# Side-chain replacements in a minibinder against a Prevotellaceae pyrophosphokinase

Target, 2-amino-4-hydroxy-6-hydroxymethyldihydropteridine pyrophosphokinase: MKHKVIIALGSNYLQAVHIRWASERLAHLLDDCHYSRMLWTADVKGSGKWYMNRLVAGSTTLSAEQLQQLLKETEAETGRSHKRVTIDLDLMQYDSQRYHEKDWQRRYITDIINDIL

Starting minibinder, 92 residues: MSEEDRQEIIEIAELLLAALEKGNARRAYDILVDLVYSPPREQYKKMSPEVREVAKKLRKIAEETERMGYLPPAYAAETKKLVKKLIKLLKQ

Predicted structure:
């Protein structure tokens, strides 16, 4: 049984490099992937730091917990740290279940969610 | 502009140079995008006229190669020349 999912991608270091890498990895983990445009968002910490964000929609036969574990493993492949976010991969929605609920009103979701609806 | 911001630009430029030297045209394109399309391009505007001119030329290369998603040989050669100049200017 396939479940519909939305994953948020974020990077604040070598942003295009890591977002492309992660998008390609998600195409192997999910079926029927489609992608929002990439969005530059200002990092409120320190002048000159920026995030690139992207949303990915797709399907999976995995449980939400299994998918979250694979996303954590995928993040770890890039040497992610608290200050240098090579890649964040967050499960935002699994069927009707939402995650990171307070983030759904933030710009990195609201500006690009319509690209994947 | 902070010294941390200058050093980060130098670091990214050196990674771009390394990708160009290895002939990794797709990786080089992605790093070029990260170097020149960051929305706070205001950092380059605060630098010397020579830095701004090099950054402008690098941005033009990114624009002209966007549909390809990699740097063809002539673009890679010009990018390499410009990136070496950028690093030199930022370190002086």
């Amino acid at each position: 049984m396939k479940h519909k999912v939305i994953i948020a991608l974020g990077s604040n270091y070598l942003q295009a490099v890591h977002i492309r890498w992660a998008s390609e990895r998600l195409a192997h983990l999910l079926d029927d992937c489609h992608y929002s445009r990439m969005l530059w968002t200002a990092d409120v910490k320190g002048s000159g730091k920026w995030y690139m964000n992207r949303l990915v929609a797709g399907s999976t036969t995995l449980s939400a917990e299994q998918l979250q574990q694979l996303l954590k493993e995928t993040e770890a492949e890039t040497g992610r740290s608290h200050k240098r976010v090579t890649i964040d991969l967050d499960l935002m929605q699994y069927d009707s279940q939402r995650y990171h609920e307070k983030d759904w009103q933030r710009r990195y979701i609201t500006d690009i969610i319509n690209d994947i609806l | 502009m902070s010294e941390e911001d200058r050093q980060e630009i130098i670091e990214i430029a050196e990674l771009l140079l390394a990708a160009l030297e290895k002939g990794n045209a797709r990786r080089a394109y992605d790093i070029l995008v990260d170097l020149v399309y960051s929305p706070p391009r205001e950092q380059y505007k605060k630098m010397s006229p020579e830095v701004r001119e090099v950054a402008k030329k690098l941005r033009k290369i990114a624009e002209e190669t966007e549909r390809m998603g990699y740097l063809p040989p002539a673009y890679a050669a010009e990018t390499k020349k410009l990136v070496k100049k950028l690093i030199k200017l930022l370190k002086q």

The binder's first helix meets target Tyr13, Leu14 and Arg84. Its second helix lies against the target helix carrying Gln15, Ala16, Val17 and Arg20, and together with the following loop it reaches target Trp40, Gly48 and Trp50. All structures and binding effects here are predictions, and experiments might show otherwise.

## The helical contact face

The first mutant changes binder aspartate 30 to glutamate. Asp30 rests against target Ala16, Val17 and Arg20, forming a salt bridge with the arginine. The mutant is a poorer predicted binder than the start, and Asp30 stays. No reliable pose emerges, but since the charge is conserved, the extra length may be at fault.

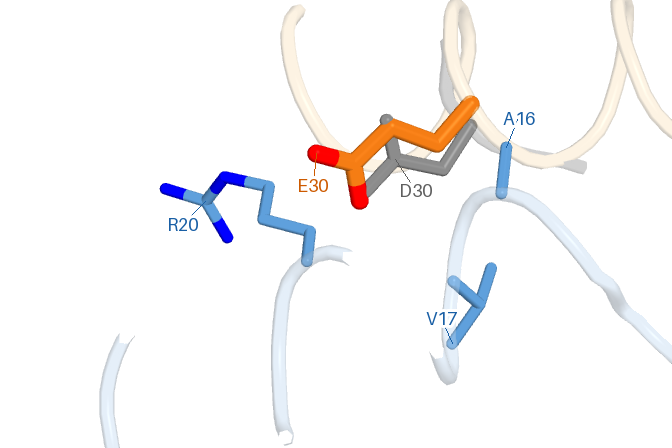
Aspartate 30 to glutamate beside target Ala16, Val17 and Arg20, with the old side chain gray, the new one orange and target residues blue. Throughout, dashed lines are the polar contacts of just the one model drawn; only those that persist from model to model count as bonds in the text.

Next, binder aspartate 30 to lysine is paired with proline 40 to aspartate, at a loop residue touching target Gly48 and Trp50. The pair gives a far poorer predicted binder and is dropped. Its placement is uncertain. A long, positive lysine near target Arg20 and a loop loosened by losing proline could each contribute.

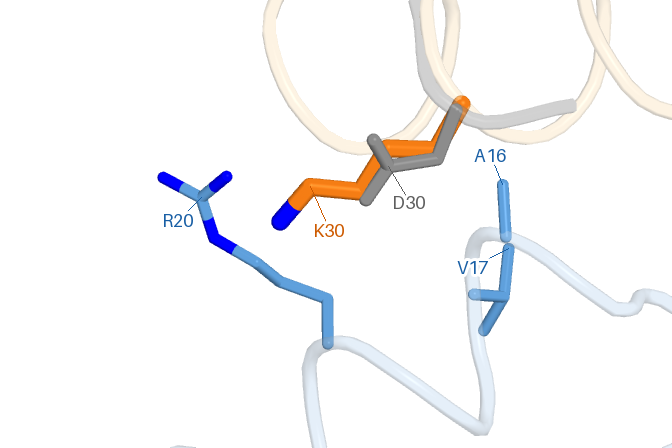
Aspartate 30 to lysine, with target Ala16, Val17 and Arg20.

Binder valine 33 to leucine enlarges a side chain that contacts target Ala16. This is a poorer predicted binder, so valine remains. Leucine touches the same alanine, leaving the loss unexplained by contacts.

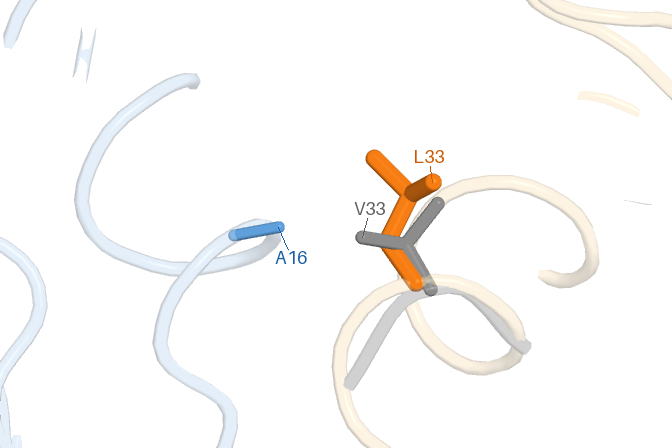
Valine 33 to leucine, with target Ala16.

Binder aspartate 34 to serine alters a residue that lies against target Leu14, Gln15 and Ala16 and hydrogen-bonds to the backbone of Gln15, Ala16 and Val17. The mutant is a better predicted binder and becomes the best design so far. Serine retains the Leu14 contact and the bonds to Gln15 and Ala16, while binder Glu8 and Ile12 settle against target Tyr13. A small hydroxyl group may satisfy this backbone at less cost than a partly buried charge.

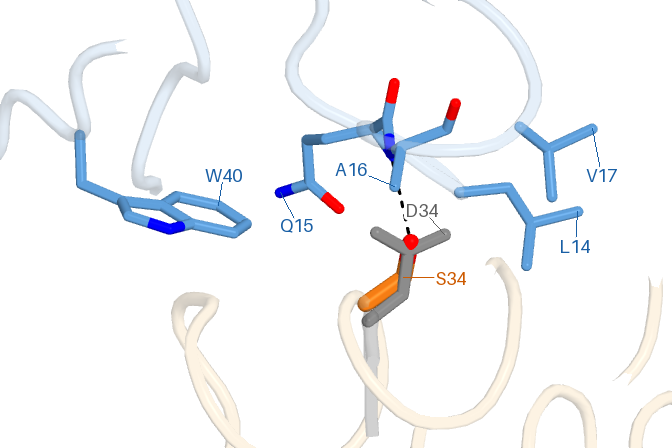
Aspartate 34 to serine, with target Leu14, Gln15, Ala16, Val17 and Trp40.

On the Ser34 design, the next replacement is glutamate 11 to alanine. The glutamate hydrogen-bonds to target Tyr13 and forms a salt bridge with target Arg84. A poorer predicted binder results, and Glu11 is kept. Alanine makes no lasting contact, so the missing polar interactions probably explain the decline.

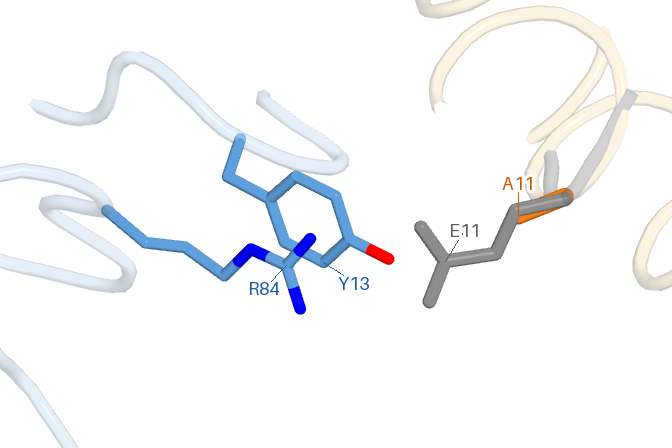
Glutamate 11 to alanine, with target Tyr13 and Arg84.

Binder threonine 65 to isoleucine changes a fourth-helix position with no stable target contact. Predicted binding is about the same, and the replacement is not kept. Isoleucine likewise stays clear of the target.

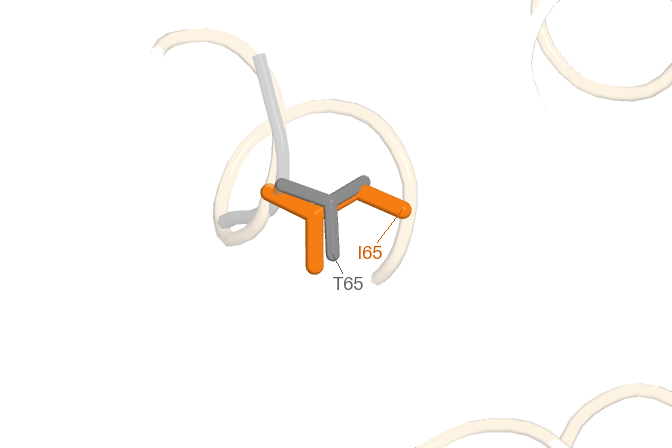
Threonine 65 to isoleucine, with no target residue near enough to draw.

## Around the target's tryptophans

Binder tyrosine 37 to arginine replaces a ring that leans on target Trp40. This mutant is a better predicted binder, and Arg37 is carried forward. Arginine only grazes Trp40, but binder Pro39 now meets that tryptophan, and the backbone of binder Gly69 hydrogen-bonds to target Arg20. The gain may come from these adjustments more than from the arginine's own contact.

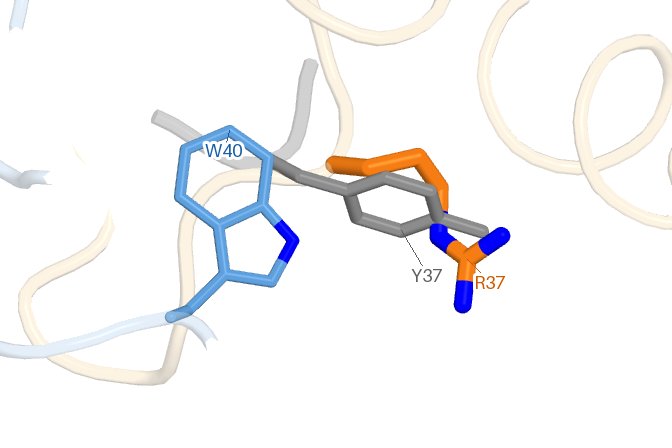
Tyrosine 37 to arginine, with target Trp40.

In the adjoining binder loop, serine 38 to glycine accompanies proline 39 to arginine. Both old residues contact target Trp40 and Trp50. Together the replacements make a better predicted binder, and both join the best design so far. The Gly38 backbone hydrogen-bonds to target Gln15 and to the backbone of target Trp50, while Arg39 merely brushes target Gly48, Lys49 and Trp50.

Nearby, binder Arg37 now rests on target Trp40, binder Pro40 meets target Gly48, and binder Gln43 bonds to that glycine's backbone. Binder Val33 eases off target Ala16, and binder Gly69 loses its bond to target Arg20. A more flexible loop plausibly allows the main chains to pair, though neither replacement can be credited alone.

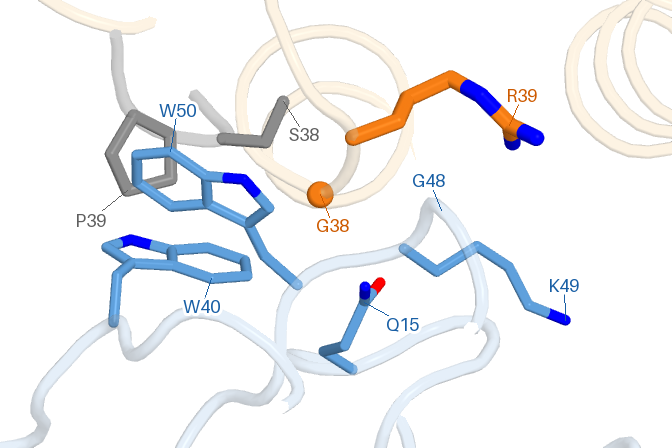
Serine 38 to glycine and proline 39 to arginine, with target Gln15, Trp40, Gly48, Lys49 and Trp50.

## The contact helices and their surroundings

Binder glutamate 11 to proline revisits the partner of target Tyr13 and Arg84. The mutant is a far poorer predicted binder than the best design so far and is discarded. It cannot be placed with confidence. Like alanine, proline removes the carboxylate, and it probably also distorts the first helix.

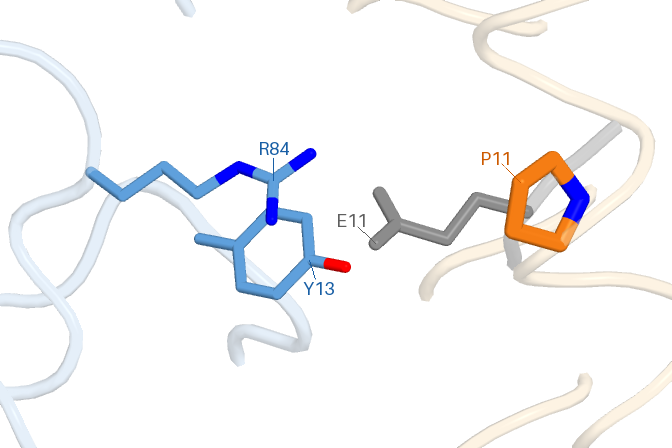
Glutamate 11 to proline, with target Tyr13 and Arg84.

Another mutant combines binder aspartate 30 to glycine with glycine 69 to serine. Asp30 contacts target Ala16 and Val17 and pairs with target Arg20, which Gly69 scarcely reaches. Predicted binding is essentially unchanged, and neither replacement is adopted. Gly30 skims Ala16 and Val17, Ser69 skims Arg20, and binder Val33 regains target Ala16. The salt bridge thus appears dispensable in this pairing, and position 30 may tolerate shortening more readily than lengthening.

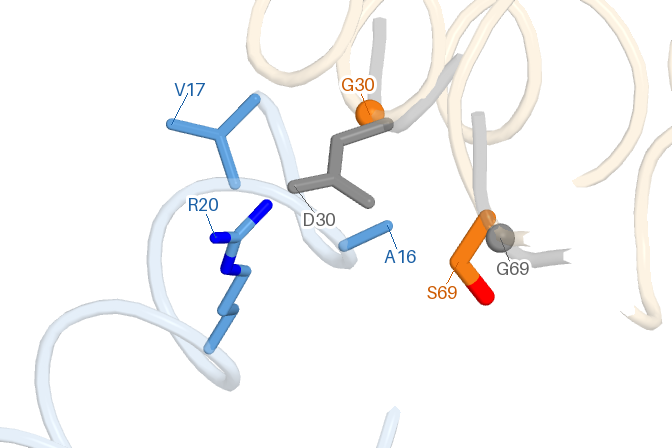
Aspartate 30 to glycine and glycine 69 to serine, with target Ala16, Val17 and Arg20.

Binder valine 33 to isoleucine extends a residue in only marginal contact with target Ala16 and Trp40. The result is a comparable predicted binder, so valine stays. Isoleucine engages both more fully, without evident benefit. Its valine-like branching may suit the position better than leucine's shape, although leucine was tried in an earlier design.

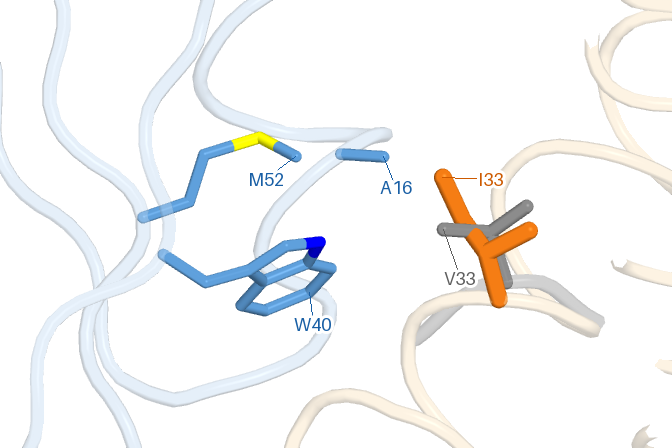
Valine 33 to isoleucine, with target Ala16, Trp40 and Met52.

Binder methionine 47 to phenylalanine affects a loop residue without a persistent target contact. The mutant is neither a better nor a poorer predicted binder and is set aside. The ring finds no partner on the target either.

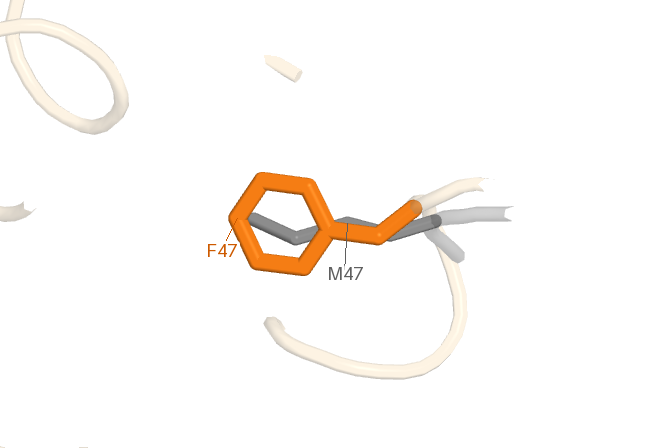
Methionine 47 to phenylalanine, with no target residue in drawing range.

Binder glutamate 53 to lysine reverses a fourth-helix charge outside the interface. Predicted binding hardly moves, and Glu53 remains. Lysine also lacks a regular contact, which probably makes the sign of this charge unimportant.

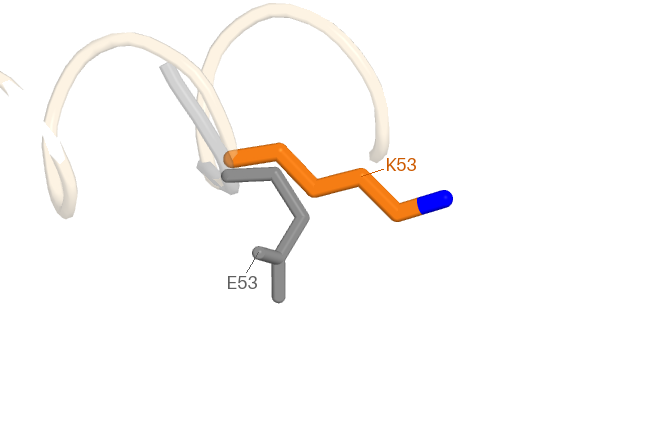
Glutamate 53 to lysine, with no target residue close enough to show.

Binder glutamate 4 to phenylalanine comes with serine 34 to proline. Glu4 forms a salt bridge with target Lys83, while Ser34 touches target Leu14 and bonds to the backbone of target Gln15 and Ala16. This is a far poorer predicted binder, and both replacements are rejected. Phe4 holds no contact, and Pro34 keeps only Leu14. Binder Ile31 leaves target Leu14 and binder Gly38 loses its hydrogen bonds, although binder Arg39 gains one to the backbone of target Ser47. Proline lacks the hydroxyl and may bend the second helix, but the lost salt bridge could share the blame.

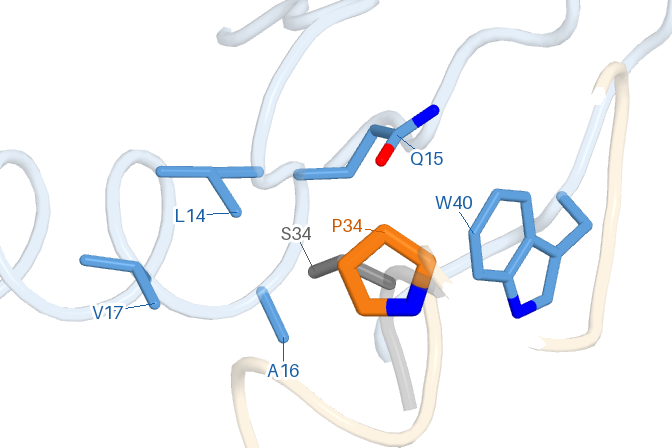
Serine 34 to proline, with target Leu14, Gln15, Ala16, Val17 and Trp40.

## The periphery of the interface

Binder alanine 55 to valine adds bulk at a fourth-helix site that does not engage the target. It yields a similar predicted binder and is not retained. Valine, too, makes no sustained target contact.

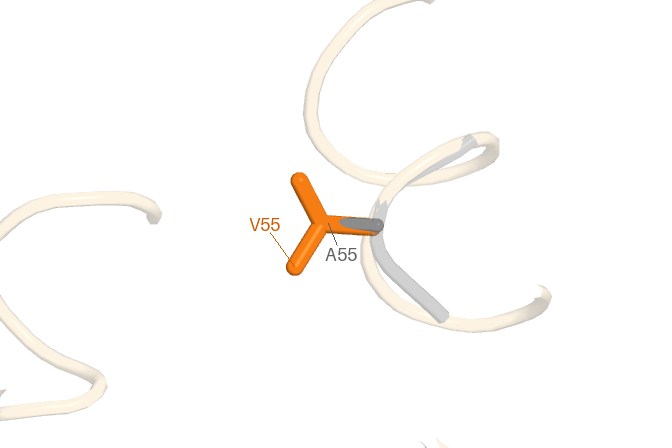
Alanine 55 to valine, with no target residue near enough to appear.

Binder arginine 39 to tryptophan changes the loop residue that lightly touches target Gly48, Lys49 and Trp50. Predicted binding stays about level, and Arg39 is kept. Tryptophan lies against Lys49, but binder Gly38 loses its bond to target Gln15, so the effects may cancel.

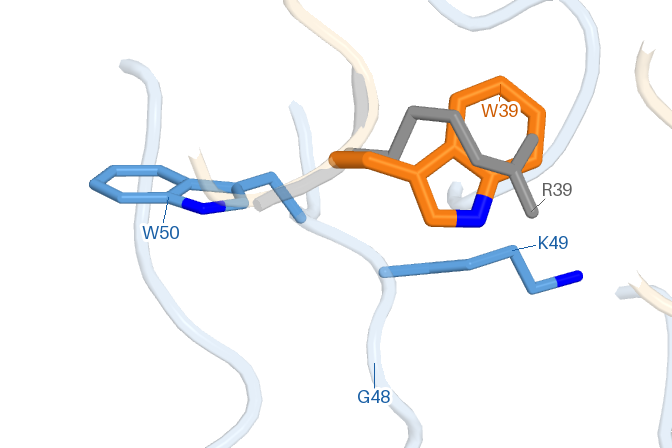
Arginine 39 to tryptophan, with target Gly48, Lys49 and Trp50.

## The whole interface

The best design overall carries aspartate 34 to serine, tyrosine 37 to arginine, serine 38 to glycine and proline 39 to arginine. It is a far better predicted binder than the start, with a confidently modelled interface.

Final sequence: MSEEDRQEIIEIAELLLAALEKGNARRAYDILVSLVRGRPREQYKKMSPEVREVAKKLRKIAEETERMGYLPPAYAAETKKLVKKLIKLLKQ

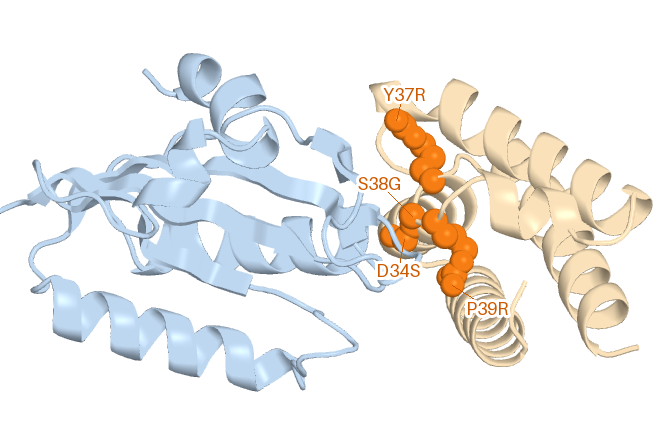
The final complex, with the target pale blue, the binder pale orange and side chains that differ from the start as orange spheres.

The predictions favor a glutamate at binder position 11, facing target Tyr13 and Arg84, and a small hydroxyl side chain at 34, bonding to the backbone of target Gln15 and Ala16. Hydrophobic binder Ile12, Leu15 and Ile31 surround target Leu14, though none was varied. Near the target's tryptophans, the preference is for arginine over tyrosine at binder position 37 and for a Gly38–Arg39 loop whose backbone pairs with target Trp50. Position 39 also accepts tryptophan.

Binder position 33 appears to suit valine or isoleucine, and position 30 a short residue. The predictions argue against leucine at 33, longer side chains at 30, loss of the carboxylate at 11 and proline within the contact helices, while the replacements away from the interface bring no expected gain.